The target is a DUF4760 domain-containing protein from Gammaproteobacteria, with the sequence: MTCYETGLAALLDADLWVDWATIATPLIAIGALFFAYKQLKASRQDSMRSSAYSAYDDYLQLCLEKQKLSYGFNHESSFNQDEYDQYRWFIAKMLFTFEQILDVYKDDNDWNKTIASQLNKHKLHLGKSGSIKRNEWSKQLTSLIDQCIKEPQQ

The starting design is a 64-residue minibinder: LEHIRAILEQALAKNRQQARILARLRRRVEDDEVNRRNIEKQQRRTEGKIATLEAAIAIVDALD

Predicted structure:
């Protein structure tokens, strides 16, 4: 009975292993196909994510080129009129970029923190901006700007 | 299965493009801790998606 018991135990183990693999393989395949289906539905979202990353890259490049503007308006150390005009366009580009990102990453805590940290550098100007007062930006962006302006940062 | 493979390959290509953009962003934000953490997290998310898509394509090929 030694060979039969060894062979039966090995066959039983192999049969059980084959049964598990037989069940697991279709379940894994169904899971992968379901993920693929979800990825098809998200194809437009993938393109929007790529565009959002490219837009943020362009914004950061602008910050490198215009570092004085990227640190924010300091009215006591003075932008002259030409610099202030450039600053307003810089802010418009920044807000447009952030609006695009927030449209793609709705309620994403990581992006919200990142955008809030950038907005905080421009707190003085954002509190005075007419386009924000005219509600010309999305609700998500306006909400972050309002949080930035109203927080006690002193 | 051929249509599914094509969809997965397209998604894989888009995520690899995102990874390239994120790598450039990561180098730009080396000194800014808030930006760096966010971009690194986005990189890990994209790398995870790439790995999952590669595994899904391998499963589709095995079913063929």
């Amino acid at each position: 009975m030694t060979c039969y018991e060894t062979g039966l135990a090995a066959l039983l183990d192999a049969d059980l292993w084959v049964d598990w693999a037989t069940i697991a393989t279709p379940l894994i395949a169904i899971g992968a196909l379901f993920f693929a289906y979800k990825q098809l539905k998200a194809s437009r979202q993938d393109s929007m994510r790529s565009s959002a990353y490219s837009a943020y890259d362009d914004y950061l490049q602008l910050c490198l080129e215009k570092q004085k503007l990227s640190y924010g308006f300091n009215h006591e150390s003075s932008f002259n009129q030409d610099e202030y005009d450039q600053y307003r366009w810089f802010i418009a580009k920044m807000l447009f970029t952030f609006e695009q990102i927030l449209d793609v990453y709705k309620d994403d805590n990581d992006w919200n923190k990142t955008i809030a940290s950038q907005l905080n550098k421009h707190k003085l100007h954002l509190g005075k901006s007419g386009s924000i007062k005219r509600n010309e930006w999305s609700k998500q962006l306006t909400s972050l700007i309002d949080q930035c302006i109203k927080e006690p940062q002193q | 299965l051929e249509h599914i493979r094509a969809i997965l390959e397209q998604a894989l290509a888009k995520n690899r493009q995102q990874a390239r953009i994120l790598a450039r962003l990561r180098r730009r934000v080396e000194d800014d801790e808030v930006n760096r953490r966010n971009i690194e997290k986005q990189q890990r998310r994209t790398e995870g998606k790439i790995a999952t898509l590669e595994a899904a394509i391998a499963i589709v090929d095995a079913l063929d």

The binder's two helices lie along a largely helical site. One end offers the target's nonpolar Ile28, Ala29, Leu33 and Phe35. The middle presents its Asp46, Arg49, Ser50 and Tyr53, and the other end its Tyr56, Asp57, Leu60 and the stretch from Asp108 to Thr114.

The structures and binding effects described here are computed estimates, presumably reasonable but never measured. Each mutant is built on, and compared with, the best design so far, called the reference.

## Mutant 1

The binder receives His3Pro, Asn15Gln, Leu25Ile and Arg28Tyr, all in helix 1. His3 has no steady contact, and Asn15 only grazes the target. Leu25 packs against target Tyr53, Tyr56 and Asp57, while Arg28 forms a salt bridge with that aspartate. In the prediction these changes seem to help, and the mutant becomes the reference. Gln15 hydrogen-bonds to target Asp46, and Ile25 reaches target Leu60. Tyr28 hydrogen-bonds to target Asp57 and Gln61 and covers Leu60 and Leu64. Better burial of these leucines may contribute, though no substitution is isolated.

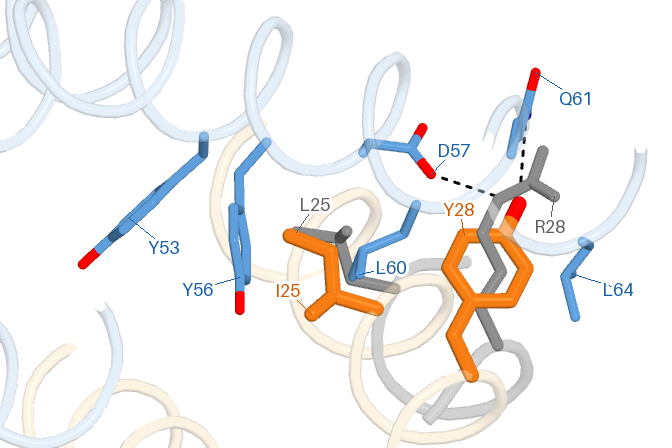
Arg28Tyr and Leu25Ile near target Tyr56, Asp57, Leu60 and Leu64, with old side chains gray, new ones orange and target residues blue. Each close-up shows one of several predicted models, with close polar atoms joined by dashes; some don't hold up in repeat predictions, and the text doesn't count them.

## Mutant 2

Gln18Ser, Gln42Ile and Ile59Val come together. Gln18 hydrogen-bonds to target Ser50 and the Asp46 backbone, Gln42 hydrogen-bonds to target Tyr53, and Ile59 rests on target Ile28, Ala29 and Ala32. Introducing them sharply decreases predicted affinity. No reliable complex emerges, so any blame on the shortened side chain at 18 is conjecture.

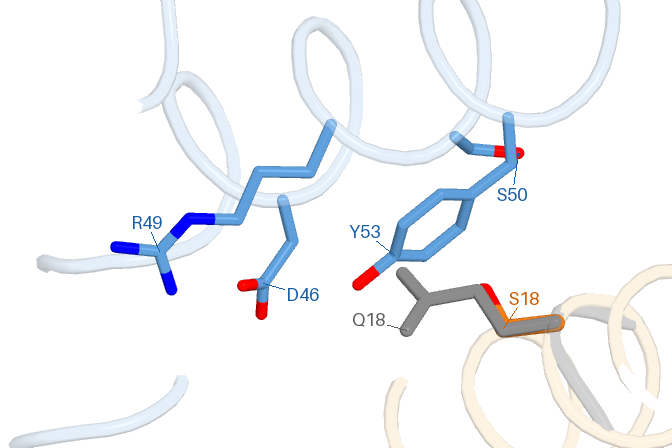
Gln18Ser beside target Asp46, Arg49, Ser50 and Tyr53.

## Mutant 3

Ile7Pro, Lys14His, Gln18Ile and Tyr28Phe alter helix 1. Ile7 touches target Leu40, Lys14 hydrogen-bonds to target Ser43 and Ser47, and Gln18 and Tyr28 make the bonds described above. Predicted binding is worse than that of the reference. Some packing survives, but the hydrogen bonds from positions 14, 18 and 28 disappear. Proline may also strain the helix.

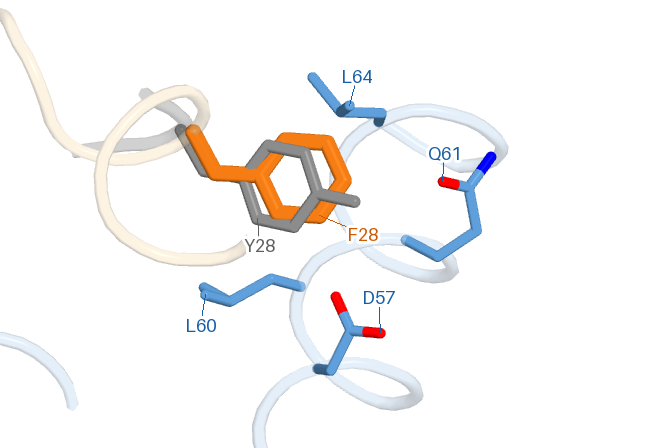
Tyr28Phe beside target Asp57, Leu60, Gln61 and Leu64.

## Mutant 4

Ile21Ser replaces a helix 1 residue that packs against target Tyr53. The change is predicted to hurt. Serine scarcely reaches the ring, and binder Tyr28 loses its bond to target Gln61. A small polar group probably leaves the aromatic surface poorly covered.

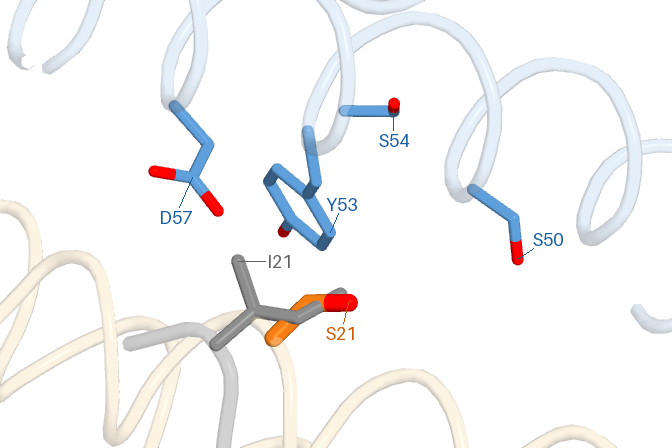
Ile21Ser near target Tyr53 and Asp57.

## Mutant 5

Ile21Met is combined with Val34Ser and Ile39Leu in helix 2. The original residues contact, respectively, target Tyr53, the Lys113 and Thr114 pair, and Trp111. Introducing the three greatly lowers predicted affinity. The binder has no dependable placement, leaving the individual effects unresolved.

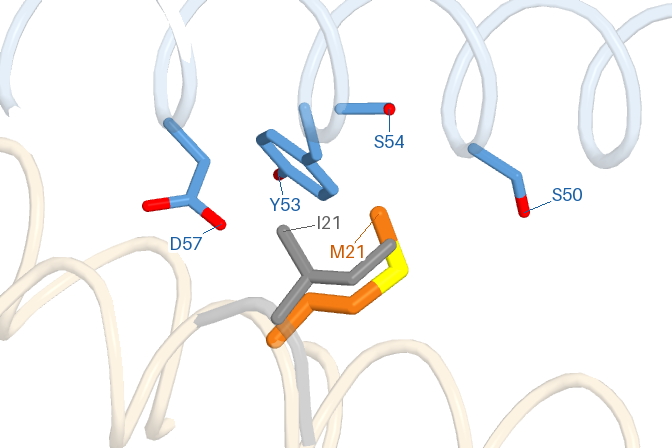
Ile21Met near target Tyr53 and Ser54.

## Mutant 6

Arg24Ile replaces the helix 1 arginine that forms a salt bridge with target Asp57. Predicted binding is on par with the reference, which is retained. Isoleucine hardly meets the aspartate, while binder Leu8 and Ala56 gain contact with target Phe35. The bridge may be dispensable, or the distant packing may compensate.

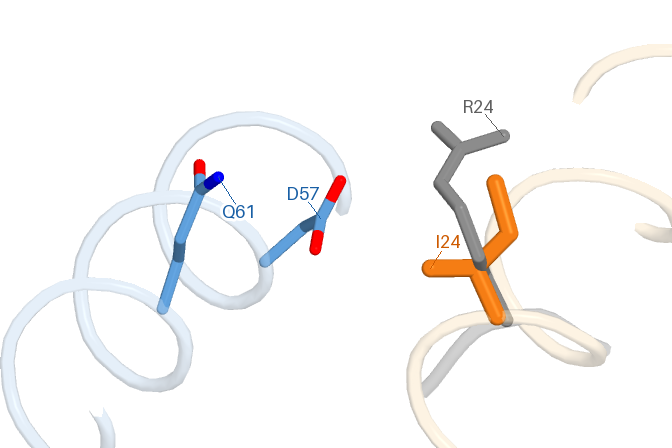
Arg24Ile near target Asp57 and Gln61.

## Mutant 7

Asn35Met changes a helix 2 residue that hydrogen-bonds to target Tyr56 and lies against Thr114. The substitution seems to hurt predicted binding. The resulting arrangement is uncertain, but methionine is longer and a poor hydrogen-bond partner, so it may suit this polar spot less well.

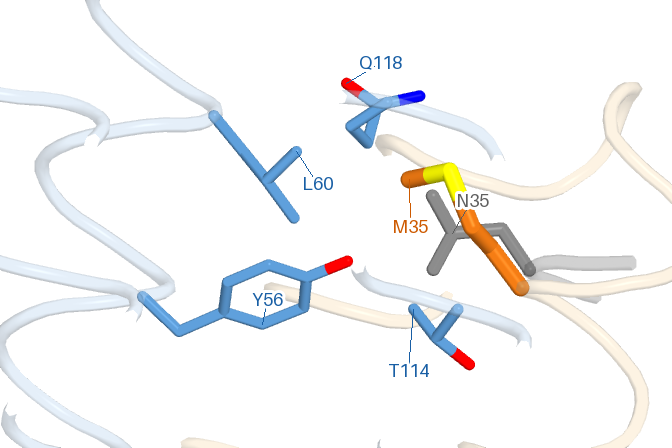
Asn35Met among target Tyr56, Leu60, Thr114 and Gln118.

## Mutant 8

This mutant carries Ala11Ser, Ile39Asn and Leu63Ile. Ala11 has no stable contact, Ile39 leans on target Trp111, and Leu63 on target Ala29. Introducing the set reduces predicted affinity severely, and no trustworthy complex forms. A polar amide is plausibly a poor replacement beside tryptophan, although its effect cannot be separated.

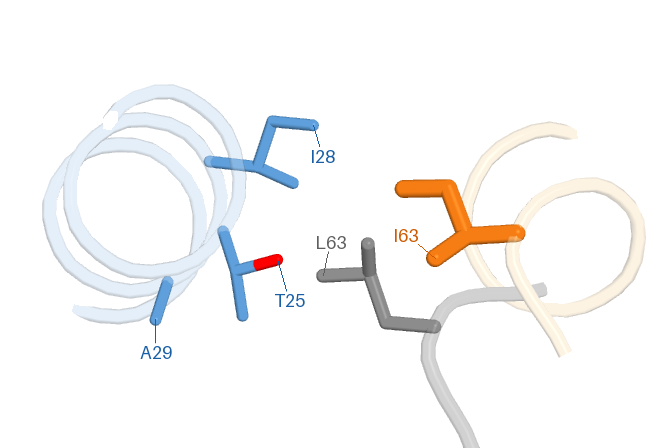
Leu63Ile near target Thr25, Ile28 and Ala29.

## Mutant 9

Lys14Leu, Arg45Trp and Ile59Val span both helices. Lys14 bonds to target Ser43 and Ser47, Arg45 pairs with target Asp108, and Ile59 meets target Ile28, Ala29 and Ala32. Predicted binding is better, and this mutant becomes the reference. Leu14 packs against target Asp46, Trp45 against target Arg49, and Val59 keeps target Ile28 and Ala32. Tryptophan suits an arginine neighbour, and removing two positive charges may ease repulsion from it, but the credit remains shared. Ile59Val alone is now an unlikely explanation for mutant 2.

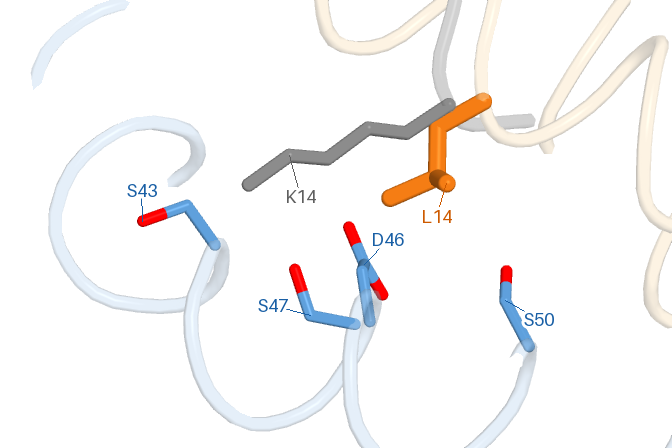
Lys14Leu beside target Ser43, Asp46, Ser47 and Ser50.

## Mutant 10

Ile25Arg alters the helix 1 residue seated on target Tyr56, Asp57 and Leu60. The change is predicted to hurt badly, and the binder finds no convincing position. Despite the nearby aspartate, a long charged side chain probably cannot fit where leucine and isoleucine do.

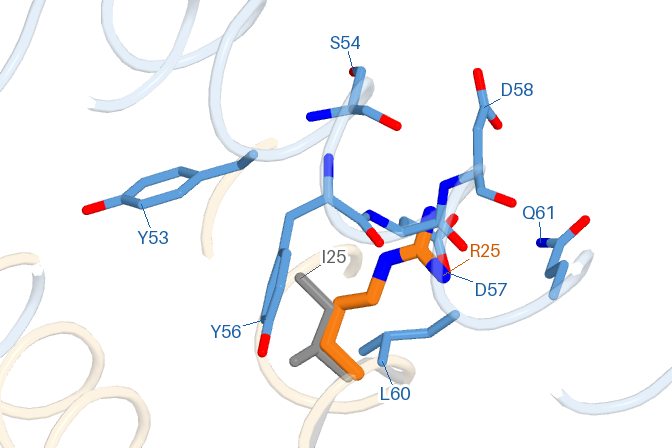
Ile25Arg, laid onto the earlier design's pose, among target Tyr53, Tyr56, Asp57 and Leu60.

## Mutant 11

Gln42Gly removes a helix 2 side chain that hydrogen-bonds to target Tyr53 and Tyr105 and touches Trp111. Introducing it increases predicted affinity, giving a new reference. Glycine makes only marginal contact with target Tyr53. Binder Gln18 trades its earlier hydrogen bonds for one to the target Ser50 backbone, and binder Leu63 gains target Ile28. The local contacts do not explain the gain; the freed space may let the helices settle better.

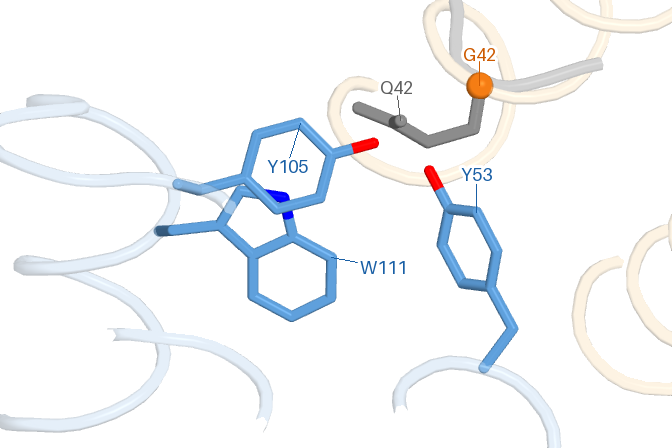
Gln42Gly near target Tyr53, Tyr105 and Trp111.

## Mutant 12

Leu8Met, Lys49Arg and Ala56Met are made together. Leu8 and Ala56 flank target Phe35, while Lys49 bonds to target Gln39 and Asp46. Predicted binding is far worse than the reference's. Arginine keeps only the salt bridge to target Asp46, neither methionine holds a steady contact, and binder Ile4, Ala11 and Thr52 lose packing. Longer side chains may push this end away.

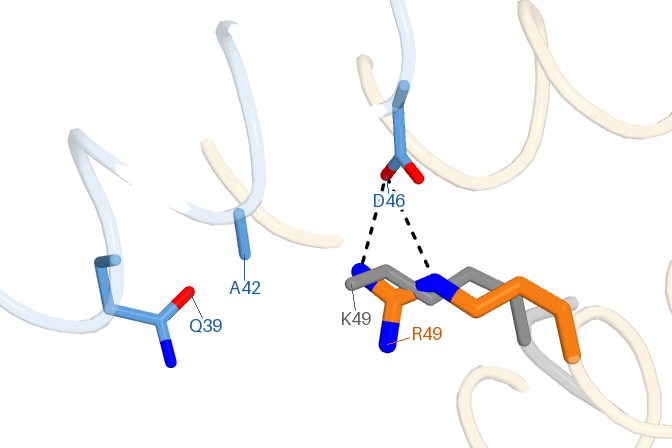
Lys49Arg near target Gln39, Ala42 and Asp46.

## Mutant 13

Asn35His revisits the residue held against target Tyr56 and Thr114. In the prediction, the change seems to hurt. Histidine preserves both contacts, including the hydrogen bond, but binder Ile39 loses target Tyr56. Together with the methionine result, this suggests that size matters here as well as polarity.

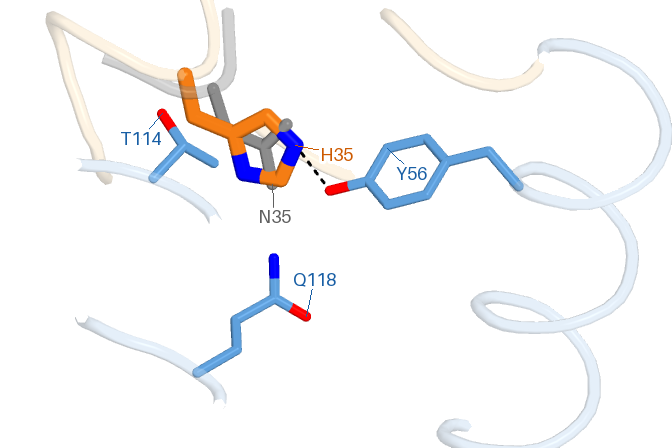
Asn35His beside target Tyr56, Thr114 and Gln118.

## Mutant 14

The substitutions are Ala11Gly, Gln18Arg, Val34Thr and Ala56His. Ala11 touches target Gln39, Gln18 target Arg49, Ser50 and Tyr53, Val34 target Asp110, and Ala56 target Phe35. Introducing them causes a large fall in predicted affinity, with no credible complex. Repulsion between binder Arg18 and target Arg49 is one possibility, and crowding at 56 another.

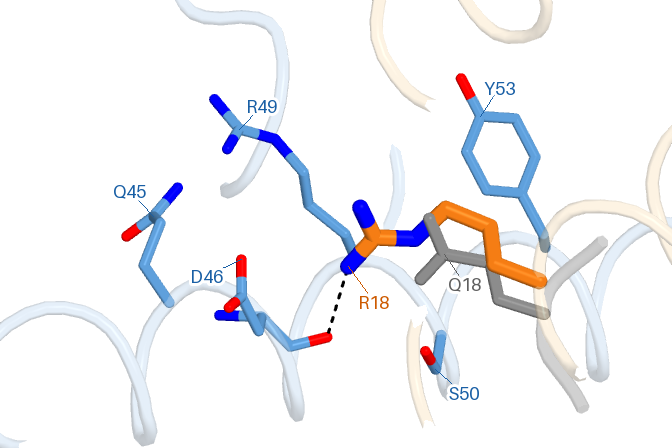
Gln18Arg among target Asp46, Arg49, Ser50 and Tyr53.

## Mutant 15

Leu14Ile, Leu22Tyr, Val34Met and Ala56Ser are combined. Leu14 lies on target Asp46 and Ser50, Leu22 on target Tyr53, Val34 on target Asp110, and Ala56 on target Phe35. Predicted binding is much poorer than the reference's. With the placement uncertain and several parts of the interface altered, no single cause can be assigned.

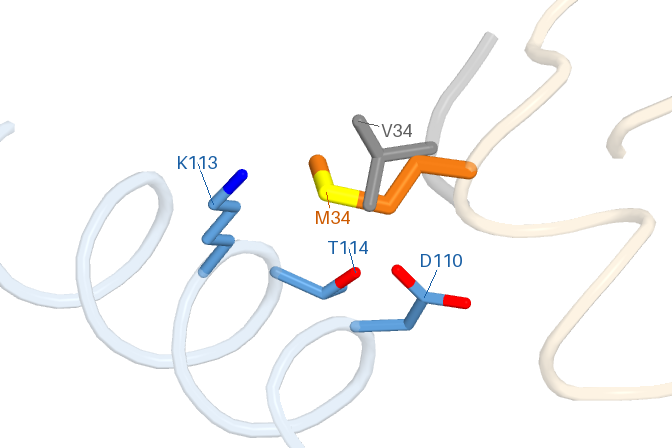
Val34Met near target Asp110, Lys113 and Thr114.

## Mutant 16

Ile21Tyr enlarges a residue that now contacts target Tyr53, Ser54 and Asp57. The change is predicted to hurt. Tyrosine keeps the same neighbours, so contacts alone offer no explanation. Since serine also fares worse, the position may prefer isoleucine's intermediate size and shape.

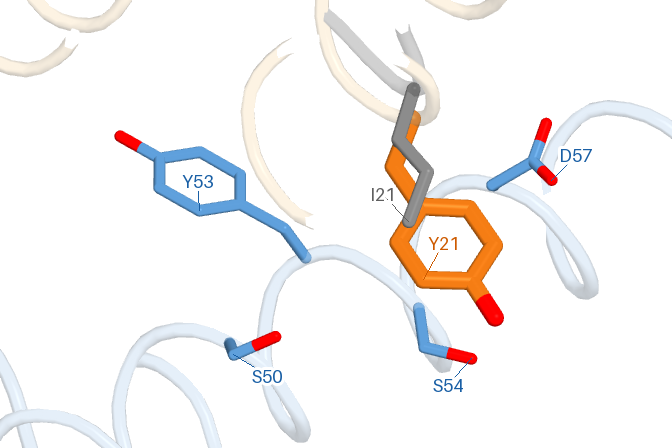
Ile21Tyr beside target Tyr53, Ser54 and Asp57.

## Mutant 17

Lys41Asn, Lys49Arg, Leu53Ile and Leu63Asn run along helix 2. Lys41 pairs with target Asp108 and Asp110, Lys49 bonds to target Gln39 and Asp46, Leu53 touches target Gln39, and Leu63 target Ile28. Introducing them decreases predicted affinity. Arg49 preserves the lysine's bonds, but Asn41 keeps just a hydrogen bond to target Asp110, and Ile53 and Asn63 disengage. Lost charge pairing and packing could both contribute.

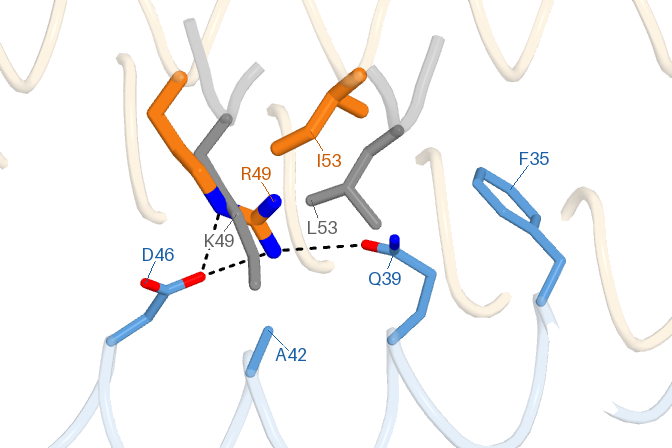
Lys49Arg and Leu53Ile near target Phe35, Gln39 and Asp46.

## Mutant 18

Leu63Trp changes the residue near the binder's C-terminus that rests on target Ile28. Predicted binding is worse than the reference's. Tryptophan finds no lasting contact, and binder Ile4 loses target Leu33. Leucine's shape probably matters more here than added nonpolar area.

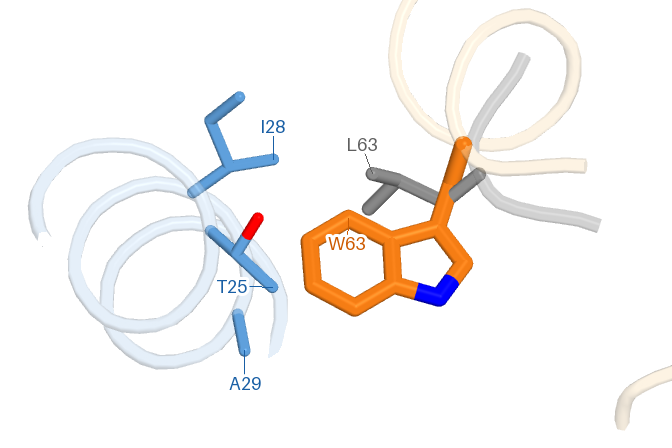
Leu63Trp near target Thr25, Ile28 and Ala29.

## Mutant 19

Arg24Tyr replaces the arginine that packs against and pairs with target Asp57. The change seems to hurt predicted binding. Tyrosine keeps the packing without the salt bridge, while binder Ile21 loses target Asp57 and binder Lys41 its bridge to target Asp110. Because isoleucine is tolerated in an earlier reference, disturbance by the bulky ring is a likelier cause than lost charge alone.

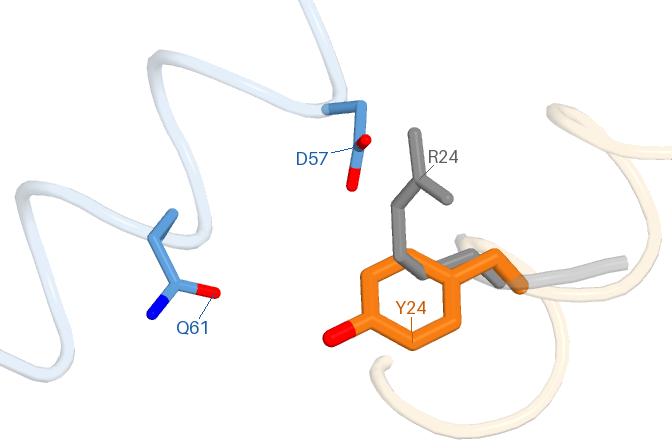
Arg24Tyr near target Asp57 and Gln61.

## What the predictions favor

The best design overall is mutant 11, which carries His3Pro, Lys14Leu, Asn15Gln, Leu25Ile, Arg28Tyr, Gln42Gly, Arg45Trp and Ile59Val. It is predicted to bind far better than the starting design, with a confidently modelled interface.

Its sequence is: LEPIRAILEQALALQRQQARILARIRRYVEDDEVNRRNIEKGQRWTEGKIATLEAAIAVVDALD

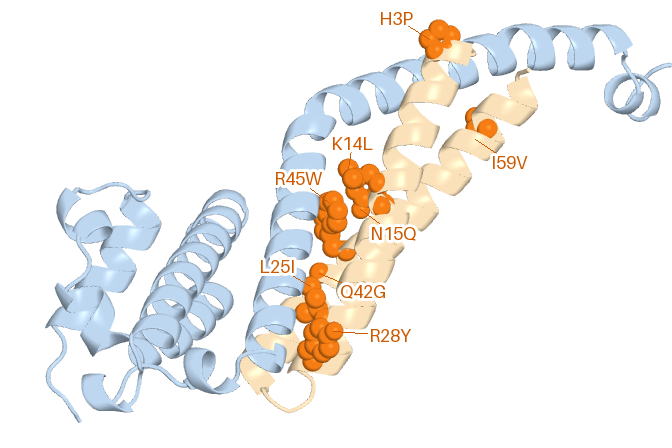
The final complex, with the target pale blue, the binder pale orange and side chains that differ from the start as orange spheres.

The predictions favor a close-fitting aliphatic patch, binder Ile21, Leu22 and Ile25, over target Tyr53, Tyr56 and Asp57. They also favor a compact polar residue, Asn35, against target Tyr56, glycine over glutamine at binder position 42, and Leu63 on target Ile28.

Support from combined substitutions is less direct. It points to Tyr28 over target Leu60 and Leu64, Trp45 against target Arg49, and Leu14 and Gln18 around target Ser50. It likewise favors keeping Lys41 and Lys49 near the target's aspartates, Ile39 on target Trp111, and Leu8 and Ala56 around target Phe35.

The changes to avoid are arginine at binder position 25, serine or tyrosine at 21, larger residues at 35, and bulky aromatics at 24 or 63. Overall, the predictions reward side chains that fit the available space more consistently than those that add bulk or polar bonds.